# Nanobody mutations against a cyanobacterial nucleotidyl transferase domain

The surface covered by this nanobody combined a hydrophobic helical patch, an exposed strand edge flanked by aspartates, and a neighbouring stretch bearing leucines and a lysine. It belonged to a polymerase nucleotidyl transferase domain-containing protein from Cyanobacteriota.

Target sequence: MTRQLQRETVLIKVRSARTTLEAMGVRSLHLFGSVARNQATQSSDVDFVVEFSHPVGFFQLLQVQHYLEDLLERPVDVGTLAALKAHLRQPVLEDMICVF

Starting nanobody (VHH): EVQLLESGGGLVQPGGSLRLSCAASGFTVRDYIMSWVRQAPGKGPEWVSAISPEEGLTDYADSVKGRFTISRDNSKNTLYLQMNSLRAEDTAVYYCAKLNDHYLTRIDYRGQGTLVTVSS

In silico complex, binder last:
Amino acid sequence: MTRQLQRETVLIKVRSARTTLEAMGVRSLHLFGSVARNQATQSSDVDFVVEFSHPVGFFQLLQVQHYLEDLLERPVDVGTLAALKAHLRQPVLEDMICVF
Amino acid sequence: EVQLLESGGGLVQPGGSLRLSCAASGFTVRDYIMSWVRQAPGKGPEWVSAISPEEGLTDYADSVKGRFTISRDNSKNTLYLQMNSLRAEDTAVYYCAKLNDHYLTRIDYRGQGTLVTVSS
């Protein structure tokens, strides 16, 4: 019950913000980690993998993170697949749920 | 054990320069995003600069762009921040940070910090 509502709530909120995220250069966004597995605790971050439509620097990634934190009212971590070490990519890819 | 030891802070006049160093042990700095974060008295932390793994691509906060330069020396496993044209608003404790290898924006470890005071 709590597990299903937490993931679905995140998906609904972030999908409603798609246009704003696209204006920030986001091409696609995937949820992963404990929220994606419906195993989140009160201390869990919400984890996303982001793809941008053009190359961006670190501070654009921070801007997306801060926006998502404000939207979800929870700590958010964001990253790109390119930043993940190779041995960690496969578990993230297996967990990922497409937000958009 | 991961350790990050910042040094090079001090008192400097406006317009002056300082070079901060961060000696790292327990990991290879080239393999991670490394960053400088600063915290002024009574304020929250502010990201200053970051350098990417391998290629060493750099990025900067708008407030320091053109004045500060992040670099690393892989042979010494050391991160640097060259700070030029310093202003009073640059006064802060500066921390060296190792980011998480899963997420670009999550700090894994940071050092004890080095104080920079810019004052007449």

All structures and outcomes here were computed by structure prediction, so real binding may differ. Residues are numbered sequentially along each chain, without an antibody numbering scheme. Each mutant was compared with its parent, meaning the best design up to that point.

## 1. H102V

With H102V, the nanobody ended up binding better in the prediction. The histidine, in CDR3, had rested against target L84 and L88, whereas valine only grazed target V78, G79, A83 and L84. Nearby, binder L104 gained contact with target T80. Valine's own contacts did not explain the improvement, though a smaller residue may have let the loop settle more comfortably. The mutation was carried forward.

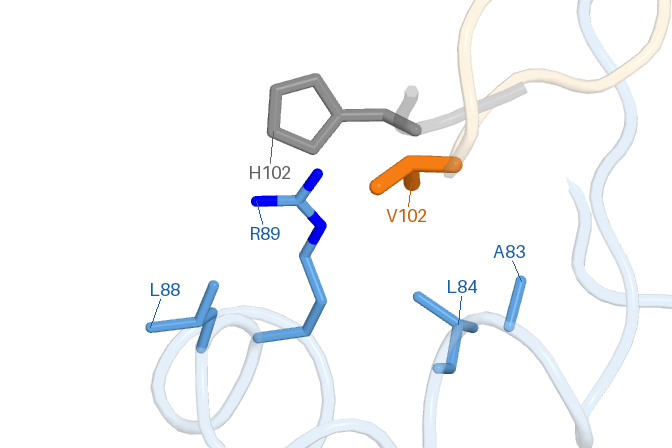
H102V with target A83, L84, L88 and R89, showing the old side chain in gray, the new one in orange and target residues in blue. The close-ups each come from a single predicted structure, whose polar contacts are dashed; the text follows the consensus of the predictions, so the two can differ.

## 2. L104V

The predicted outcome of L104V for target engagement was essentially no change. This CDR3 leucine had touched target L61, G79, T80 and A83. Valine gave up those contacts but kept the backbone hydrogen bond to target V78, while binder R106 gained packing against target D77. The main chain may therefore have mattered more here than the reach of the side chain. The parent kept L104.

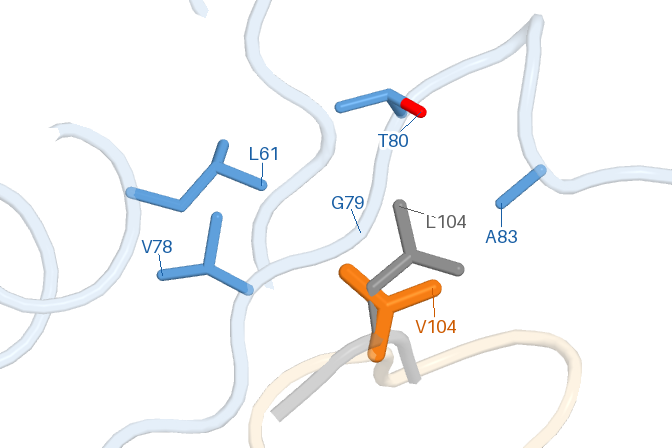
L104V beside target L61, V78, G79, T80 and A83.

## 3. L99G

The L99G mutation was made in CDR3, and the outcome for predicted binding was a steep decline. Leucine had lain against target F58 in the hydrophobic patch. The mutant could not be placed reliably on the target, so its contacts were unknown. Glycine removes the side chain and frees the backbone, and either effect could have hurt. L99 stayed.

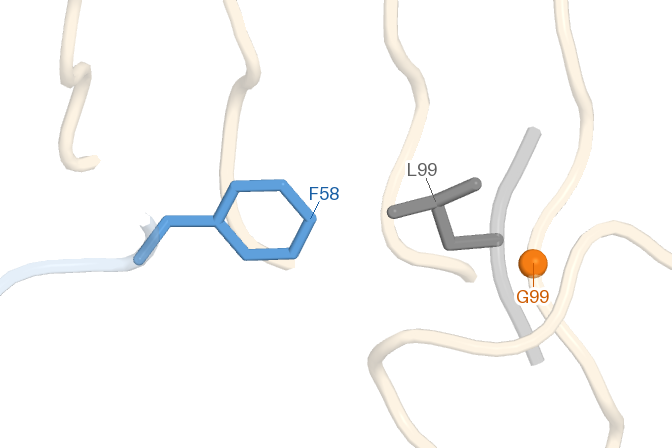
L99G next to target F58.

## 4. Y103L

Computed against the parent, Y103L came out strongly positive for binding. The CDR3 tyrosine had contacted target F32, D47 and D77, while leucine sat against D47, D77 and V78.

Its neighbours changed too. Binder V102 reached target F32, and binder T105 gained a hydrogen bond to target D77 and a backbone-to-backbone bond with V78. Binder I33 and T105 lost contact with target F58, and binder L104 with target T80. Removing the ring plausibly let CDR3 pair more closely with the strand edge, outweighing those losses. This mutant became the parent.

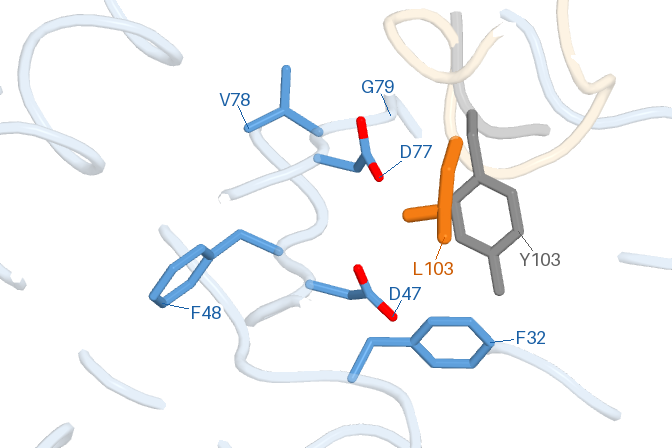
Y103L among target F32, D47, D77 and V78.

## 5. L103H

The modelled complex suggested that L103H loosened binding relative to the parent. Histidine contacted target F32, D47 and D77, much as tyrosine had, and binder T105 lost its recently gained hydrogen bonds to target D77 and V78. Binder D101 also traded its salt bridge with target K85 for one with R89. A ring at 103 again seemed to hinder pairing with the strand, and leucine was retained.

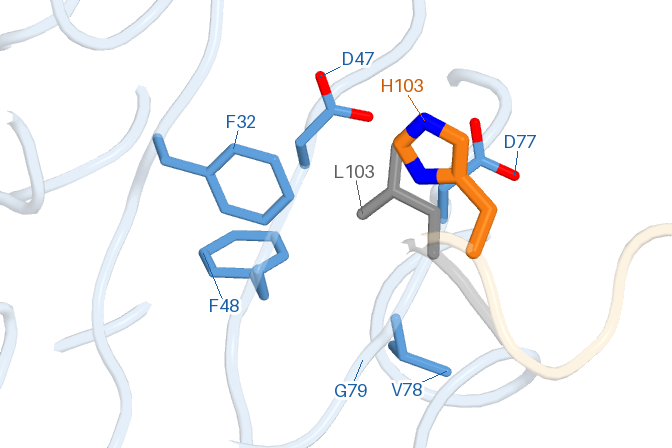
L103H with target F32, D47, D77 and V78.

## 6. D59F

Introducing D59F into CDR2 sharply lowered the predicted affinity. The aspartate had hydrogen-bonded to the backbone of target F58 and F59. The new phenylalanine touched target G57, F58 and F59 but could not make those bonds, and binder T105 lost its bond to target D77. Backbone amides near the start of a helix often lack partners, which may explain why a carboxylate suited such greasy surroundings. The parent was unchanged.

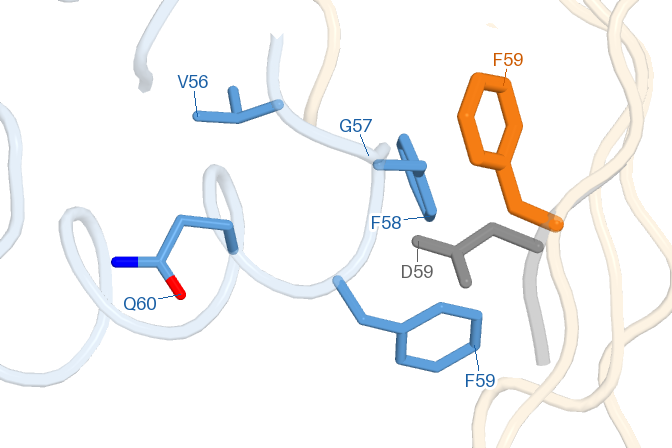
Binder mutation D59F beside target G57, F58 and F59.

## 7. D101Q

As for D101Q, the nanobody ended up with weaker predicted binding. This CDR3 aspartate had formed a salt bridge with target K85 and leaned on L88. Glutamine only skimmed target A83, L84, K85 and L88, and the hydrogen bond from binder T105 to target D77 disappeared. Lost charge or poorer fit could have been responsible, and this mutant alone could not separate them. D101 remained.

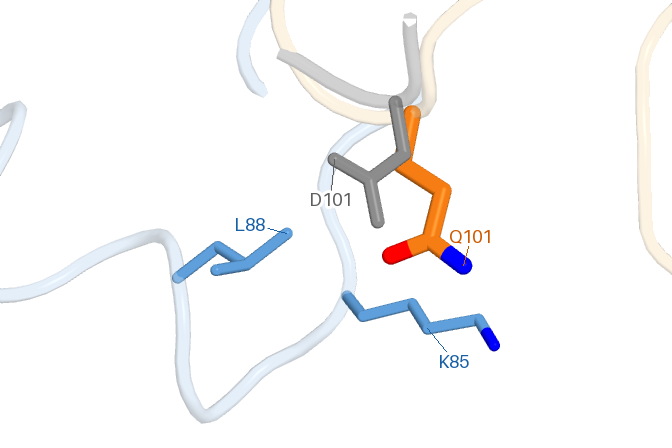
D101Q near target K85 and L88.

## 8. D101P

For modelled engagement of the target, the outcome of D101P was no appreciable change. Proline kept the contact with target L88 while giving up the salt bridge to K85. The charge thus appeared dispensable when the replacement still fitted against L88, although proline's rigidity may also have compensated. The mutation was not carried forward.

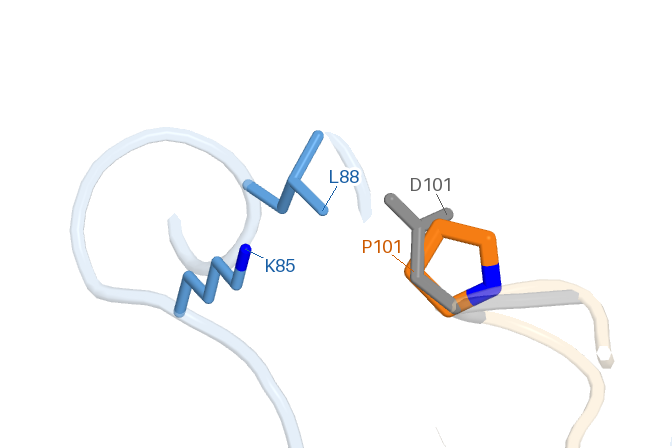
D101P alongside target K85 and L88.

## 9. R106Y

The mutation R106Y was made in CDR3, and computed binding declined. Arginine had formed salt bridges with target D45, D47 and D77, whereas tyrosine merely rested against D77. Binder V102 lost contact with target F32 and binder L103 with target V78, while binder D101 switched from target K85 to H87 and R89. Taking a positive charge away from the acidic cluster was the likeliest cause. R106 stayed.

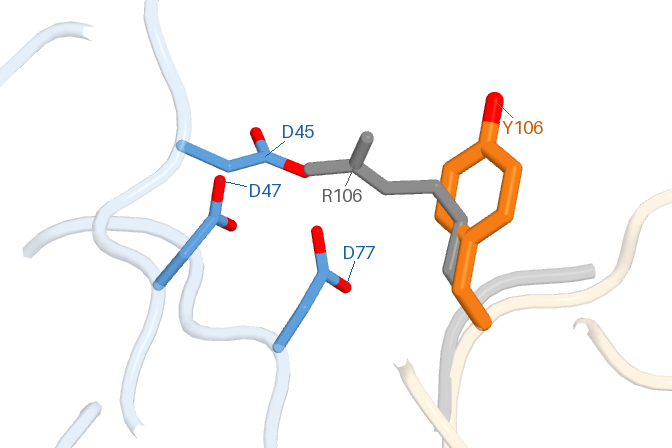
R106Y facing target D45, D47 and D77.

## 10. R106K

Computed against the parent, R106K was flat for binding. Lysine did not reproduce arginine's salt bridges, but it lay against target D77 and hydrogen-bonded to it through its own backbone. Taken with the tyrosine result, this suggested that a positive charge near the aspartates mattered more than exact bridging geometry. The parent kept arginine.

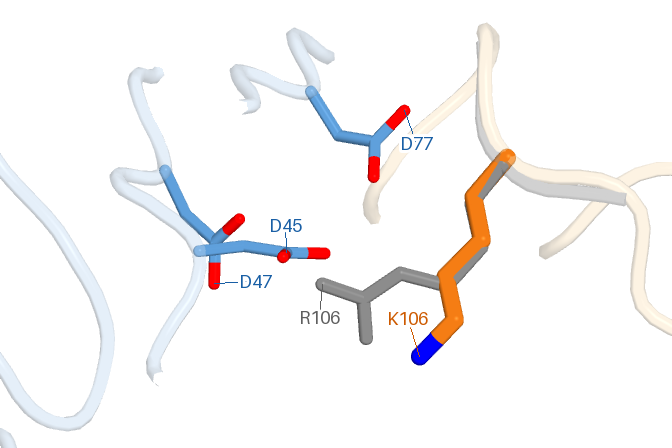
R106K with target D45, D47 and D77.

## 11. T105P

Modelling suggested that T105P greatly loosened binding compared with the parent. This CDR3 threonine had touched target L61, L62, Q65 and V78, and had hydrogen-bonded to D77 and the V78 backbone. No trustworthy arrangement of the mutant complex emerged. Proline lacks both a hydroxyl and a backbone NH, and it restricts the chain, so it probably could not pair with the strand edge. It was not adopted.

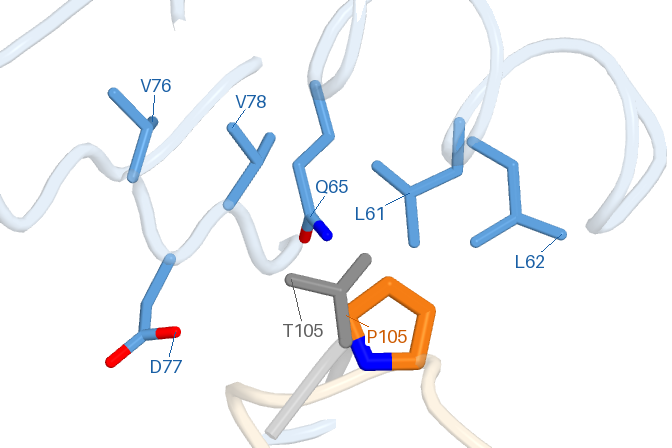
T105P among target L61, L62, Q65, D77 and V78.

## 12. D101I

Introducing D101I lowered the expected affinity by a large margin. The salt bridge to target K85 vanished, isoleucine made only glancing contact with target A83, L84 and L88, and binder L103 lost its hold on target V78. Like glutamine, and unlike proline, isoleucine failed to sit against L88. That pointed to local fit as the requirement, though the contacts did not fully explain the size of the drop. The parent stood.

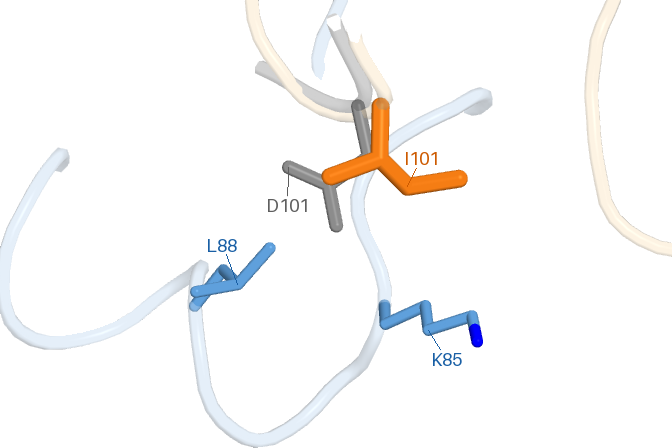
D101I beside target K85 and L88.

## 13. L104M

With L104M, the nanobody was predicted to bind about as well as before. Methionine preserved leucine's contacts with target L61, G79 and A83, added T80, and kept the backbone bond to V78. Extra packing brought no evident benefit, just as reduced packing with valine had brought no evident cost, which again implicated the backbone. Leucine stayed.

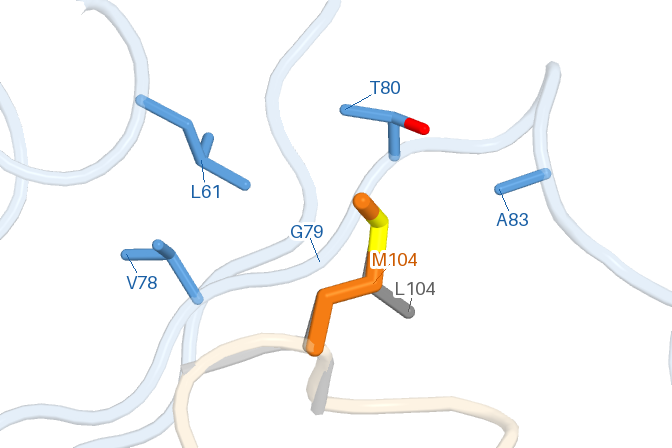
L104M with target L61, V78, G79, T80 and A83.

## 14. L103F

The outcome of L103F for predicted engagement was a heavy loss. Leucine had fitted against target D47, D77 and V78, but the phenylalanine mutant gave no dependable binding geometry to inspect. Tyrosine, histidine and phenylalanine had all fared worse than leucine, suggesting that hydrophobicity was not enough and that a flat, rigid ring suited this site poorly. L103 was retained.

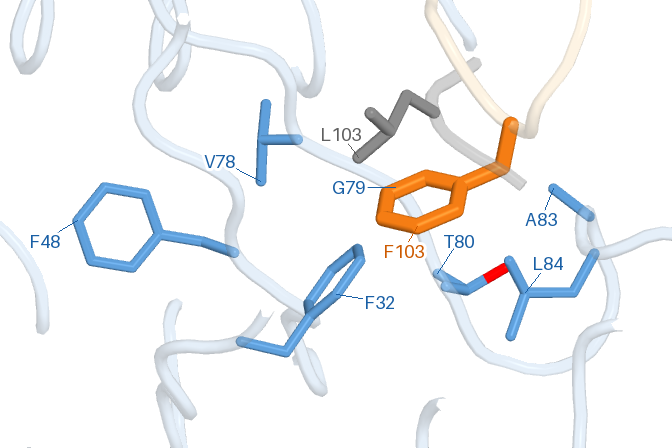
L103F near target F32, F48, V78 and G79.

## 15. I33Y

The I33Y mutation was made in CDR1, and the computed outcome for binding was an improvement. Isoleucine had made no consistent contact with the target in the parent. Tyrosine reached target A83, although binder L104 lost contact with target G79. The longer side chain presumably spanned a gap that isoleucine had left open. This mutant became the parent.

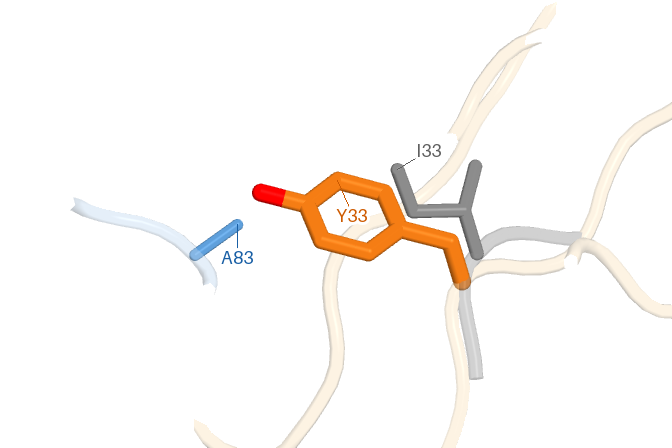
I33Y next to target A83.

## 16. Y32F

Set against the parent, Y32F gave a flat result for computed binding. At this CDR1 position, tyrosine and phenylalanine both only brushed target K85. The tyrosine had hydrogen-bonded to that lysine in the starting design, but in this parent its hydroxyl appeared to contribute little. The binder kept Y32.

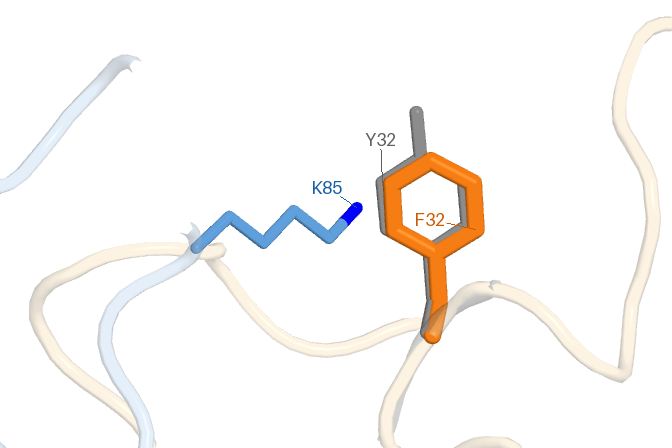
Binder mutation Y32F near target K85.

## 17. D59V

The modelled complex suggested that D59V bound far more loosely than the parent. Valine kept contact with target F59 but lost G57, along with the hydrogen bonds to the backbone of target F58 and F59. A small and a large hydrophobic replacement had now both done badly, which supported those polar bonds as the reason for preferring aspartate. D59 stayed.

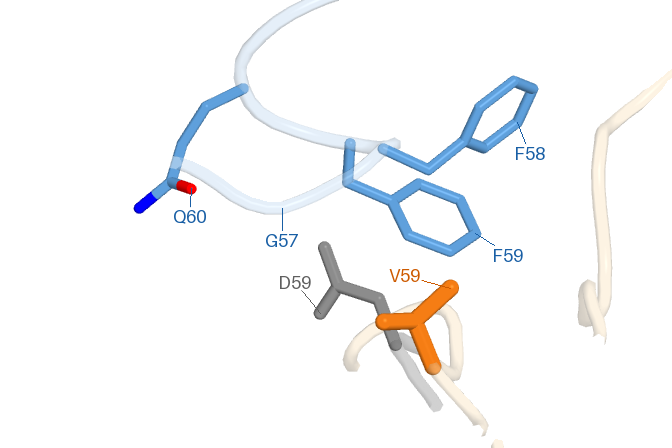
Binder mutation D59V with target G57, F58, F59 and Q60.

## 18. Y33F

Introducing Y33F left the predicted affinity about where it was. Phenylalanine met target A83 as tyrosine had, and binder T105 lost contact with target L61 at no apparent cost. The benefit at position 33 therefore seemed to come from the ring, with little help from the hydroxyl. The parent kept tyrosine.

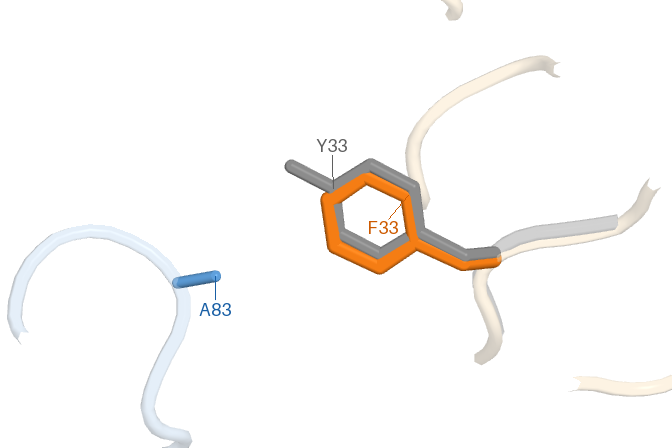
Y33F beside target A83.

## The final design and what the target favoured

The best design overall carried I33Y, H102V and Y103L. It was predicted to bind far better than the start, and its interface was modelled with confidence.

Final sequence: EVQLLESGGGLVQPGGSLRLSCAASGFTVRDYYMSWVRQAPGKGPEWVSAISPEEGLTDYADSVKGRFTISRDNSKNTLYLQMNSLRAEDTAVYYCAKLNDVLLTRIDYRGQGTLVTVSS

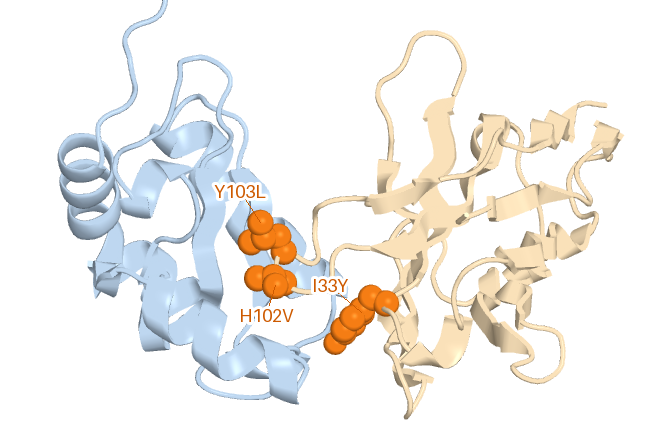
The whole final complex, with the target in pale blue, the binder in pale orange and the side chains that differ from the start as orange spheres.

Along the target's strand edge, the predictions favoured a CDR3 that paired its backbone with target V78. That meant leucine at binder position 103 and threonine at 105, with valine preferred to histidine at 102. Position 104 accepted leucine, valine or methionine. Beside the strand, target D45, D47 and D77 were best matched by arginine or lysine at binder position 106.

At the helical patch, the predictions favoured binder L99 against target F58, and binder D59 bonded to the backbone of target F58 and F59. Binder W47, A50 and A61 also covered this patch but were never varied. Elsewhere, the models preferred an aromatic ring at binder position 33 to reach target A83, and aspartate or proline at 101 to sit against target L88.

The binder changes to avoid, on these predictions, were hydrophobic replacements at 59, glycine at 99, glutamine or isoleucine at 101, aromatic rings at 103, proline at 105 and tyrosine in place of the positive charge at 106.